# Shaping a nanobody against D-aminoacyl-tRNA deacylase

How can a protein grip a surface on which small nonpolar side chains lie among charged ones? Covering hydrocarbon is generally favorable, but a polar group that is stripped of water needs a new partner. The site considered here, on a eukaryotic D-aminoacyl-tRNA deacylase, poses this problem across helices and their neighboring loops.

Target sequence: MRAVLQRVKQASVHVQGRQVSKIGPGILALIGVCQDDTPEHMDILTKKILQLKLWPEGMRLDESGSLASADEQVRPWRTNVMELGGEVLCVSQFTLYARTSKGTRPDFHLSMGGGEAKPFYDAFLAKMRNMYAEDKIHDGEFGAMMDVSLVNDGPVTISIDTFEKK

Starting nanobody: QVQLQESGGGLVQAGGSLRLSCAASGSIDSSNMLGWYRQAPGKQRELVAAILSTDTTNYANSVKGRFTISRDNAANTVYLQMNSLKPEDTAVYYCNVFKFRKGEPHKSYWGQGTQVTVSS

Backbone model:
């Protein structure tokens, strides 16, 4: 699996002008599924998204659901999205498996086929919700042309590949 | 190749119960992901309940506490127990079996669906 994670002040998905989903402070996660993905790859990615420390030490949302101002003396990169009380908007993105090294036309043959990708992606979302909370994990509309809007907070953008060794 | 046949759908009054069954023609094992999906008219097919691994289950928020997914590997059958049914549960219900295959593309199998209609 691949992901592009963006730390956001807010994000939303629209399909044909209708809002499908919206989040406040949290993570916009673009998710790619490849033909060789397994349940182990789901577990790796789920844990990384939810446990990655993207906010300063002790950062929490205020009573309005907004980011509180951080003290300049607190350590950065110490709070994950679950500790924050933030939300995650997951959007399926098969183009994360684009090959571009062999010409100017992208090739997507590494992506899991649509008939299998949907059930696999649904299982990934289910694992996210089981690990965090049902109402904190949001989705786009699988296979639709989606308008994805975000306010990146930073900016902070992180790429993950579950086949990469560290 | 796996063939799936759903049964147990029908018409039921709100507050009632139904038990759906999905008989598989091939073996299902603990490595498979198993799911029940539903599709209401004009809506996308949505995951209702899943067995993601041997001991891991998940439910859509709209059915949590009311629906239970289970399996009988000896009978090659997946079940969905649906309690406290609401008119909003009206849909065609589909069984899905997802097989992870080594050296081949992974494969999911779908049943033909069974209609569930919940009257007020």
């Amino acid at each position: 699996m691949r992901a592009v994670l963006q730390r956001v002040k807010q994000a939303s998905v629209h399909v044909q002008g209708r809002q499908v989903s919206k989040i406040g402070p949290g993570i916009l996660a673009l998710i790619g599924v490849c033909q060789d993905d397994t349940p182990e790859h789901m577990d790796i990615l789920t844990k990384k998204i939810l446990q990655l420390k993207l906010w300063p030490e002790g950062m929490r949302l205020d009573e309005s659901g907004s980011l509180a101002s951080a003290d300049e003396q607190v350590r950065p990169w110490r709070t994950n999205v679950m500790e924050l009380g933030g939300e995650v908007l997951c959007v399926s993105q098969f183009t994360l498996y684009a090959r571009t090294s062999k010409g100017t036309r992208p090739d997507f043959h590494l992506s899991m086929g649509g008939g299998e990708a949907k059930p696999f992606y649904d299982a990934f979302l289910a694992k996210m919700r089981n690990m965090y909370a049902e109402d904190k994990i949001h989705d786009g509309e699988f296979g639709a042309m989606m308008d994805v809007s975000l306010v990146n907070d930073g900016p902070v953008t992180i790429s993950i590949d579950t086949f990469e060794k560290k | 190749q796996v063939q799936l046949q759903e049964s147990g759908g029908g018409l039921v009054q709100a507050g009632g119960s139904l038990r759906l069954s999905c008989a598989a023609s091939g073996s299902i094992d603990s490595s498979n992901m198993l799911g029940w999906y539903r599709q209401a008219p004009g809506k996308q097919r949505e995951l209702v309940a899943a067995i993601l691994s041997t001991d891991t289950t998940n439910y859509a928020n709209s059915v949590k506490g009311r629906f239970t997914i289970s399996r009988d590997n000896a009978a090659n059958t997946v079940y969905l127990q649906m309690n406290s049914l609401k008119p909003e549960d009206t849909a065609v219900y589909y069984c899905n079996v997802f097989k992870f295959r080594k050296g081949e593309p992974h494969k999911s199998y779908w049943g033909q669906g069974t209609q569930v209609t919940v009257s007020s």

Residues are numbered sequentially along each chain, not by an antibody scheme. All structures here are computed, as is every verdict on whether binding rises, falls or holds steady. Each mutant is a variant of the nanobody, made from and compared with the reference, meaning the best design so far.

## The CDR2 edge and the CDR3 loop

The substitution N58→I, in CDR2, is predicted to bind better than the starting design. Asparagine rests on target A126 and hydrogen-bonds to N130. Isoleucine gives up that bond but lies against A123, A126 and K127. The wider nonpolar contact seems to outweigh the missing bond, along with polar links lost elsewhere to target D122 and E116. This mutant becomes the reference.

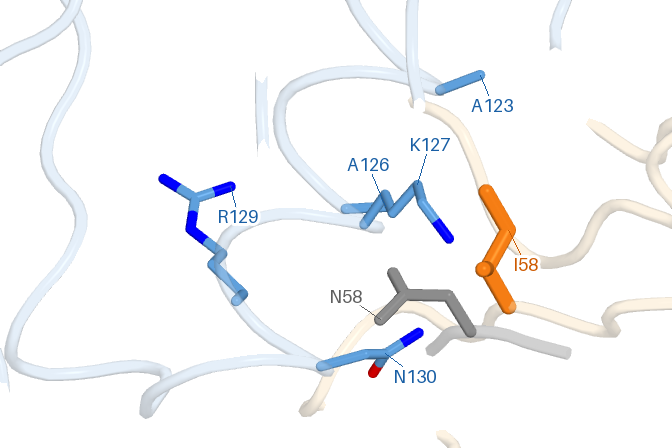
N58→I, with the old side chain in gray, the new one in orange, and target A123, A126, K127, R129 and N130 in blue. Throughout, dashed lines are the polar contacts of just the one model drawn; some don't hold up in repeat predictions, and the text doesn't count them.

F100→R, in CDR3, gives a large predicted loss. The phenylalanine ring fits against target T38, P39 and F120, whereas arginine only grazes D36 and T38. A charged, flexible side chain appears to be a poor match for this largely nonpolar patch.

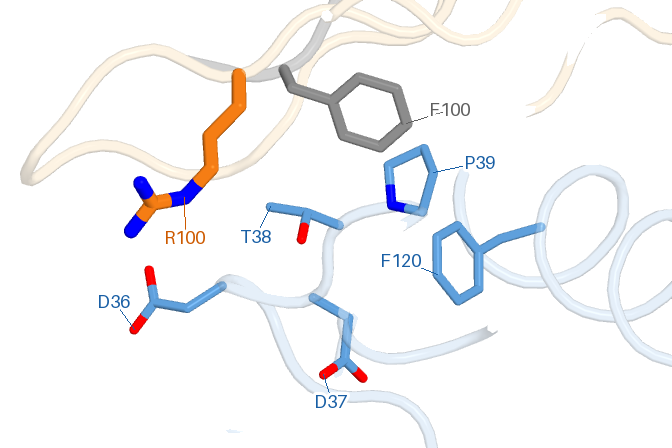
F100→R beside target D36, D37, T38, P39 and F120.

With N96→V, also in CDR3, the mutant is far inferior by the score. Neither residue holds a steady contact with the target, so direct contacts do not explain the result. The effect may be indirect, since the rest of the loop shifts: nanobody F100 leaves target T38, and S108 loses its backbone hydrogen bond to target E116.

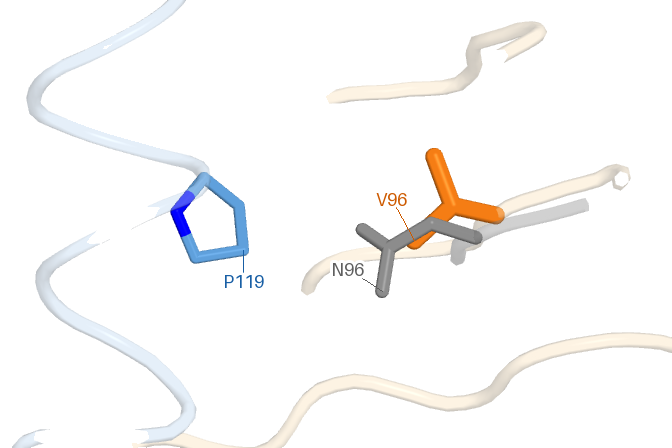
N96→V with target P119.

## The helical face

The combination of M33→I, I58→Y and N96→L brings a predicted gain. In CDR1, isoleucine keeps methionine's contact with target A123. Tyrosine at 58 lies along target A126, R129 and N130 and hydrogen-bonds to E134, using both its broad ring and its polar tip. Leucine at 96 reaches target P119, which neither asparagine nor the shorter valine steadily touches. Framework Y37 also regains its hydrogen bond to target D122. The credit cannot be divided among the substitutions, and all three pass into the new reference.

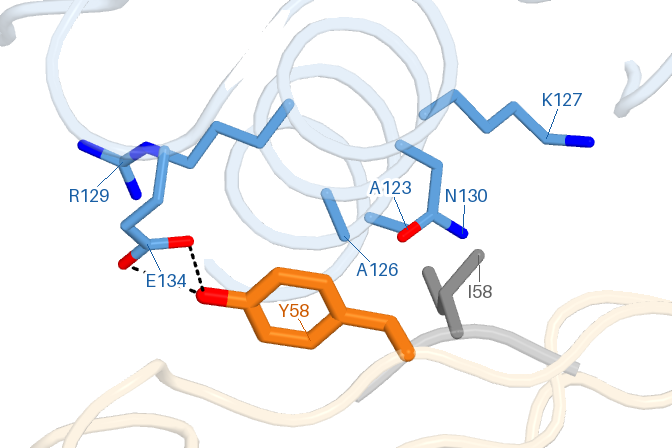
I58→Y among target A123, A126, K127, R129, N130 and E134.

Y58→N, a return to the original residue, is predicted to bind much worse. Asparagine touches only target A126, giving up R129, N130 and the bond to E134. Tyrosine's reach therefore seems important in this background, although the comparison does not tell us how much it adds over isoleucine.

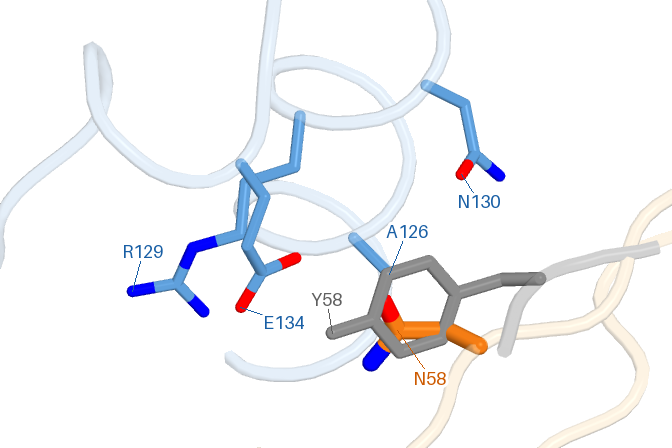
Y58→N with target A126, R129, N130 and E134.

For I33→N, the predicted loss is large. Isoleucine sits against target A123, while asparagine finds no lasting partner, and framework W110 also loses contact with target P119. The two side chains are similar in size, so polarity is a likely cause: an alanine methyl group offers an amide nothing to bond with.

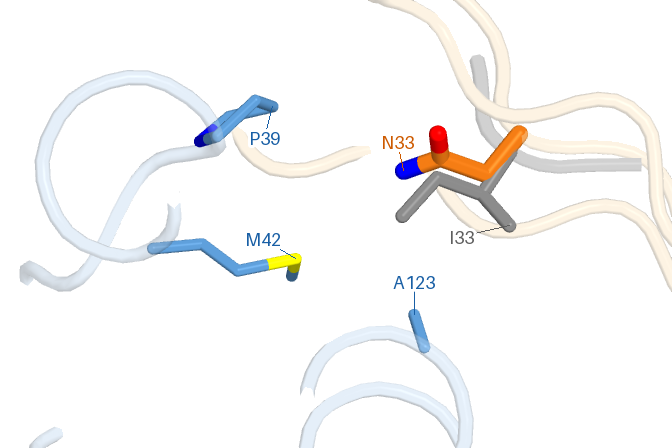
I33→N near target P39, M42 and A123.

A mutant carrying L52→Y, Y58→Q and S108→P is much inferior by the score. Tyrosine at 52, in CDR2, keeps target A123 and A126 but loses K127, and glutamine at 58 retains only A126. In CDR3, serine 108 hydrogen-bonds to target E116 and the backbone of G115. Proline, with neither a hydroxyl nor a backbone NH, merely rests against E116. Any of these changes could contribute.

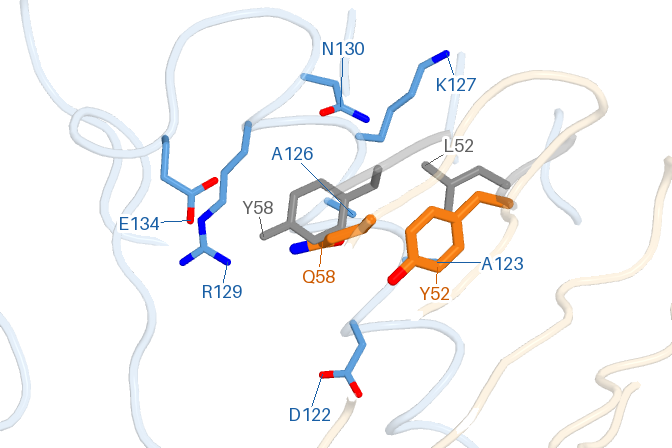
Y58→Q and L52→Y with target D122, A123, A126, K127, R129, N130 and E134.

## The polar margins

Together, F100→R, H106→T and K107→E are predicted to bind far worse. Arginine forms a salt bridge with target E40 but abandons the patch that phenylalanine covers. Threonine keeps histidine's hydrogen bond to the backbone of target D37 and loses the one to Q35. Position 107 scarcely meets target E116 with either charge. Since F100→R is costly alone, it may account for much of this result.

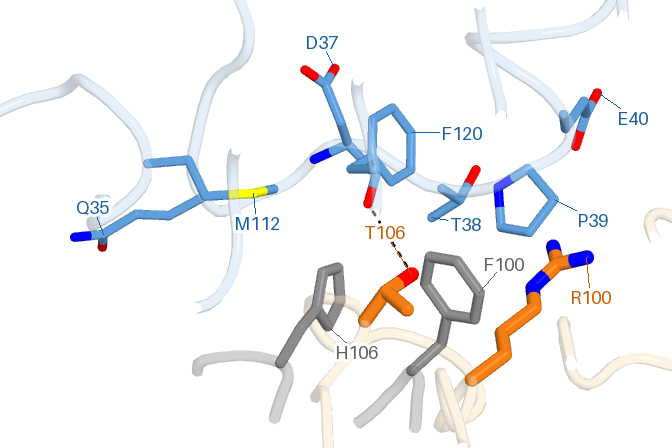
F100→R and H106→T with target Q35, D37, T38, P39, E40, M112 and F120.

Y58→R produces a large predicted loss. Arginine still lies against target A126 and R129, and it replaces tyrosine's hydrogen bond to E134 with a salt bridge. However, it brings a positive charge close to R129, and the contacts of nanobody positions 57 and 58 with N130 disappear. A neutral ring probably suits a site flanked by both charges better than a side chain that attracts one and repels the other.

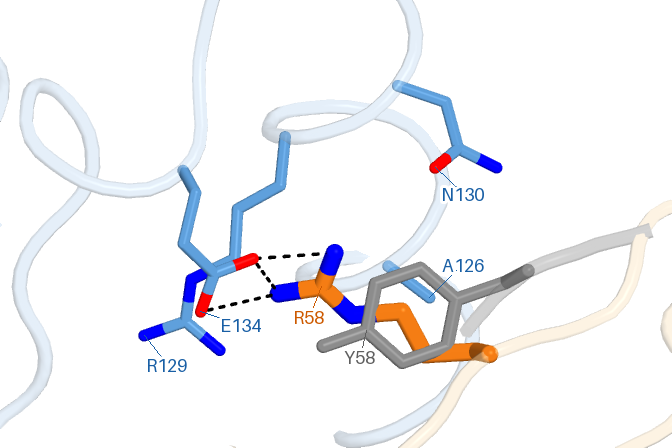
Y58→R beside target A126, R129, N130 and E134.

T57→Q, in CDR2, leaves predicted binding about the same. Both residues hydrogen-bond to target N130 through their own backbone, which plausibly explains why the side chain can change. The reference keeps threonine.

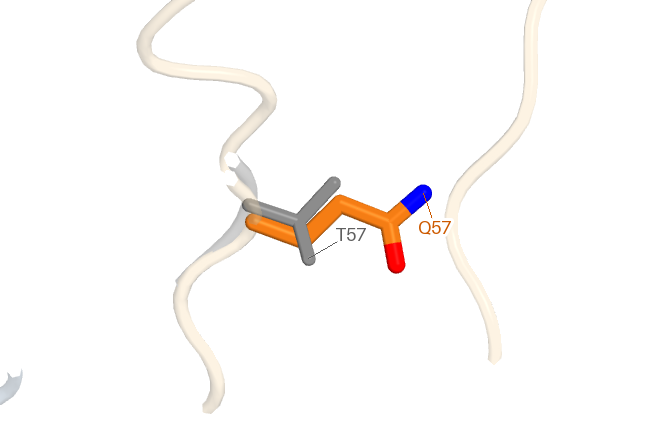
T57→Q, with no target residue near enough to be drawn.

When T57→D, L96→P and S108→D are combined, the mutant is far inferior by the score. The nanobody adopts a different pose, and none of the new residues makes a steady contact. Gone are their predecessors' bonds to target N130, G115 and E116, and the contact with P119. Proline may distort the base of CDR3, but with the whole pose altered, no single cause can be assigned.

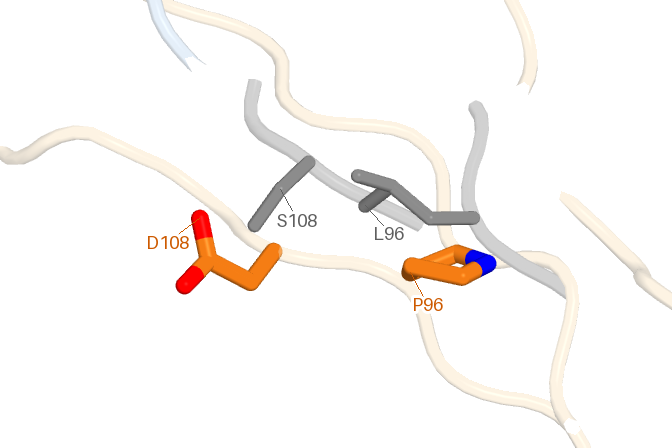
S108→D and L96→P, with the old nanobody laid onto the new pose and no target residue close enough to show.

## Around target F120 and A123

F100→M is predicted to bind much worse. Methionine preserves the contacts with target T38 and P39 but misses F120, and neighboring nanobody F98 loses target P119. Being nonpolar is apparently not enough here. A flat, rigid ring may be needed to span all three target residues.

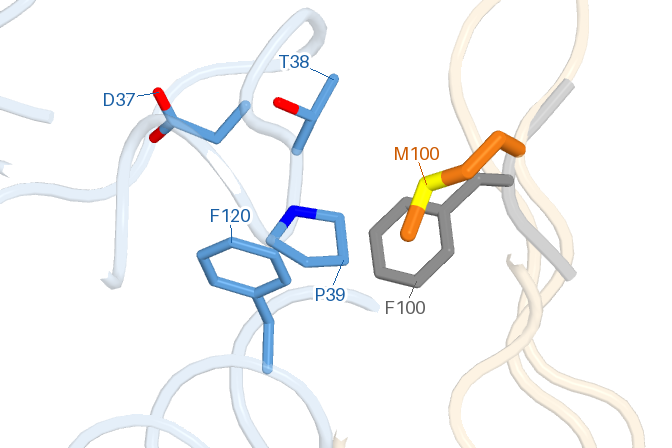
F100→M with target D37, T38, P39 and F120.

The set L52→F, L96→V and F100→Y yields a large predicted loss. Phenylalanine at 52 keeps target A126 and K127 but loses A123, and valine at 96 falls short of P119. Tyrosine at 100 retains the same partners as phenylalanine. The contacts thus point toward positions 52 and 96, though a cost from the added hydroxyl cannot be excluded.

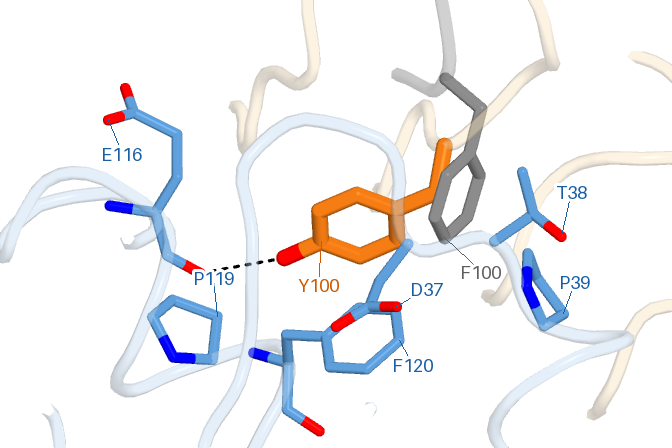
F100→Y with target D37, T38, P39, E116, P119 and F120.

By the score, L52→G is far inferior. Leucine covers target A123, A126 and K127, and glycine, having no side chain, contacts none of them. Nanobody Y58 also slips away from target N130. Leucine probably fills the space over the small alanines, and glycine may loosen CDR2 as well.

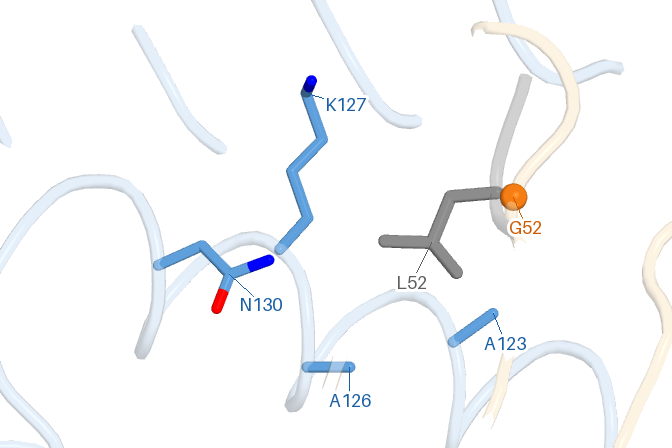
L52→G facing target A123, A126, K127 and N130.

F98→I, in CDR3, makes little predicted difference. Phenylalanine touches target E116, P119 and F120, and isoleucine only P119. Meanwhile the loop rearranges: nanobody P105 meets target Q35, and H106 trades its earlier hydrogen bonds for one between its own backbone and that of Q35. These adjustments may compensate for the missing ring. Phenylalanine stays in the reference.

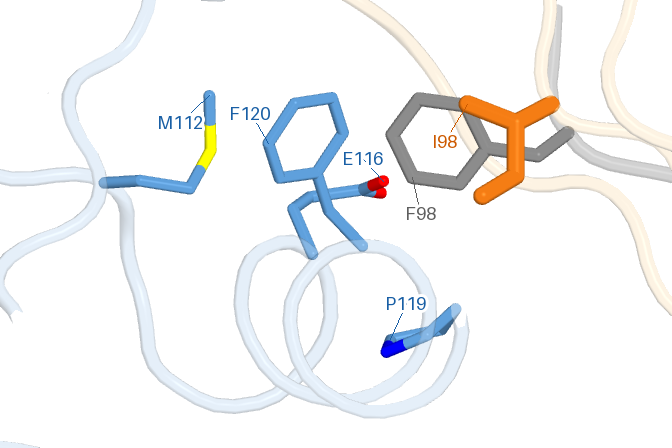
F98→I with target M112, E116, P119 and F120.

With L52→I, T56→E and F98→L, the mutant is roughly level by the score. Isoleucine keeps target A126 and K127 but loses A123, and leucine at 98 holds only F120. Glutamate at 56, in CDR2, forms a salt bridge with target K127 and a hydrogen bond to N130, which threonine only brushes. New polar contacts may offset reduced packing, but their separate effects are unknown. None of these substitutions is carried forward.

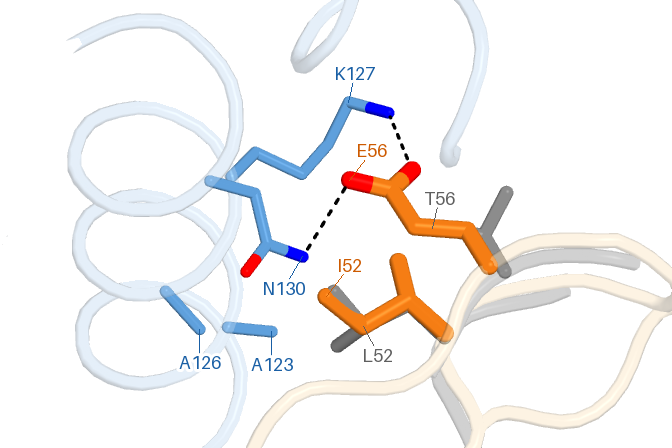
L52→I and T56→E with target A123, A126, K127 and N130.

## CDR3 at the target's loops

F100→S is predicted to bind worse. Serine keeps target P39 and hydrogen-bonds to the backbone of D37, but gives up T38 and F120. The new bond may be why the penalty is smaller than for methionine or arginine. All three single substitutions lose contact with F120, which suggests that the ring's reach to this residue matters.

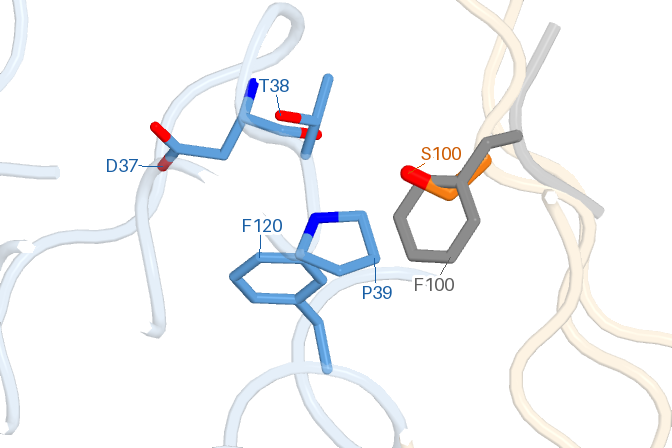
F100→S beside target D37, T38, P39 and F120.

S108→D, on its own, leads to a large predicted loss. Serine's hydrogen bonds to target G115 and E116 vanish. Aspartate touches P119 but places a negative charge near E116. Unlike a hydroxyl, a carboxylate cannot donate a hydrogen bond, so lost bonding and repulsion probably act together.

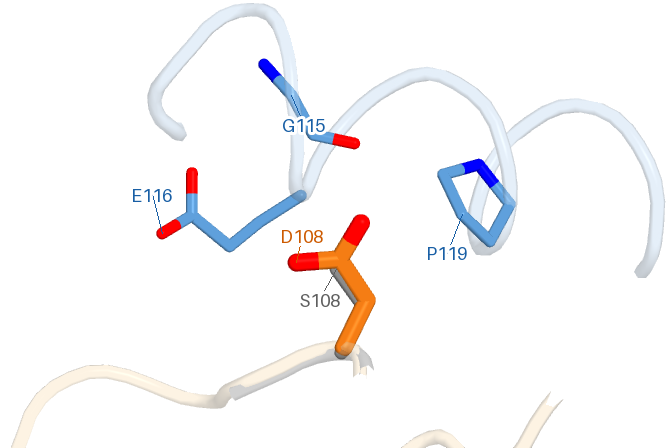
S108→D with target G115, E116 and P119.

## What this target asks of a binder

The best design overall is the reference carrying M33→I, N58→Y and N96→L. It is predicted to bind far better than the starting nanobody, and its interface is modelled with confidence.

Final nanobody: QVQLQESGGGLVQAGGSLRLSCAASGSIDSSNILGWYRQAPGKQRELVAAILSTDTTYYANSVKGRFTISRDNAANTVYLQMNSLKPEDTAVYYCLVFKFRKGEPHKSYWGQGTQVTVSS

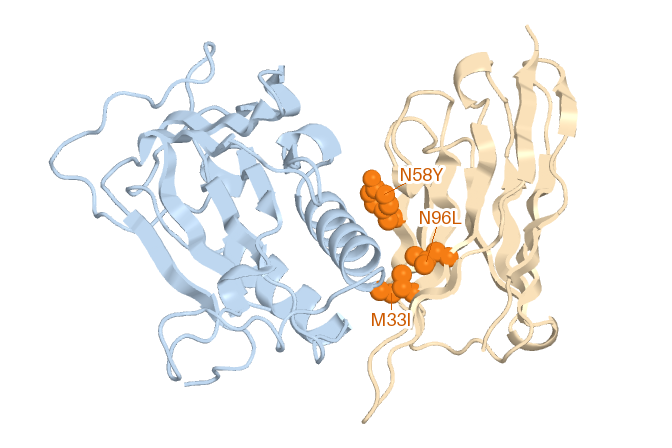
The final complex, with the target in pale blue, the nanobody in pale orange, and side chains that differ from the start as orange spheres.

The predictions favor nonpolar side chains over the target's helical face: nanobody I33 on target A123, L52 across A123, A126 and K127, and L96 on P119, although the benefit of L96 is never isolated. Framework Y37 and L47 on target D122, and W110 on P119, extend this surface but are not varied.

At either end, the predictions favor an aromatic ring. Nanobody F100 spans target T38, P39 and F120, while Y58 runs from target A126 to a hydrogen bond with E134. Position 108 appears to need a small, neutral hydrogen-bond donor for target G115 and E116. There is more latitude at position 57, which binds through its backbone, and at 98, where a smaller nonpolar residue is tolerated.

The predictions disfavor an amide at 33 or 58, an empty space at 52, valine at 96, and removal of the ring at 100. They also disfavor positive charge beside target R129 and negative charge beside target E116. On this mixed surface, a new salt bridge has to be weighed against the packing it displaces and the like charges it brings together.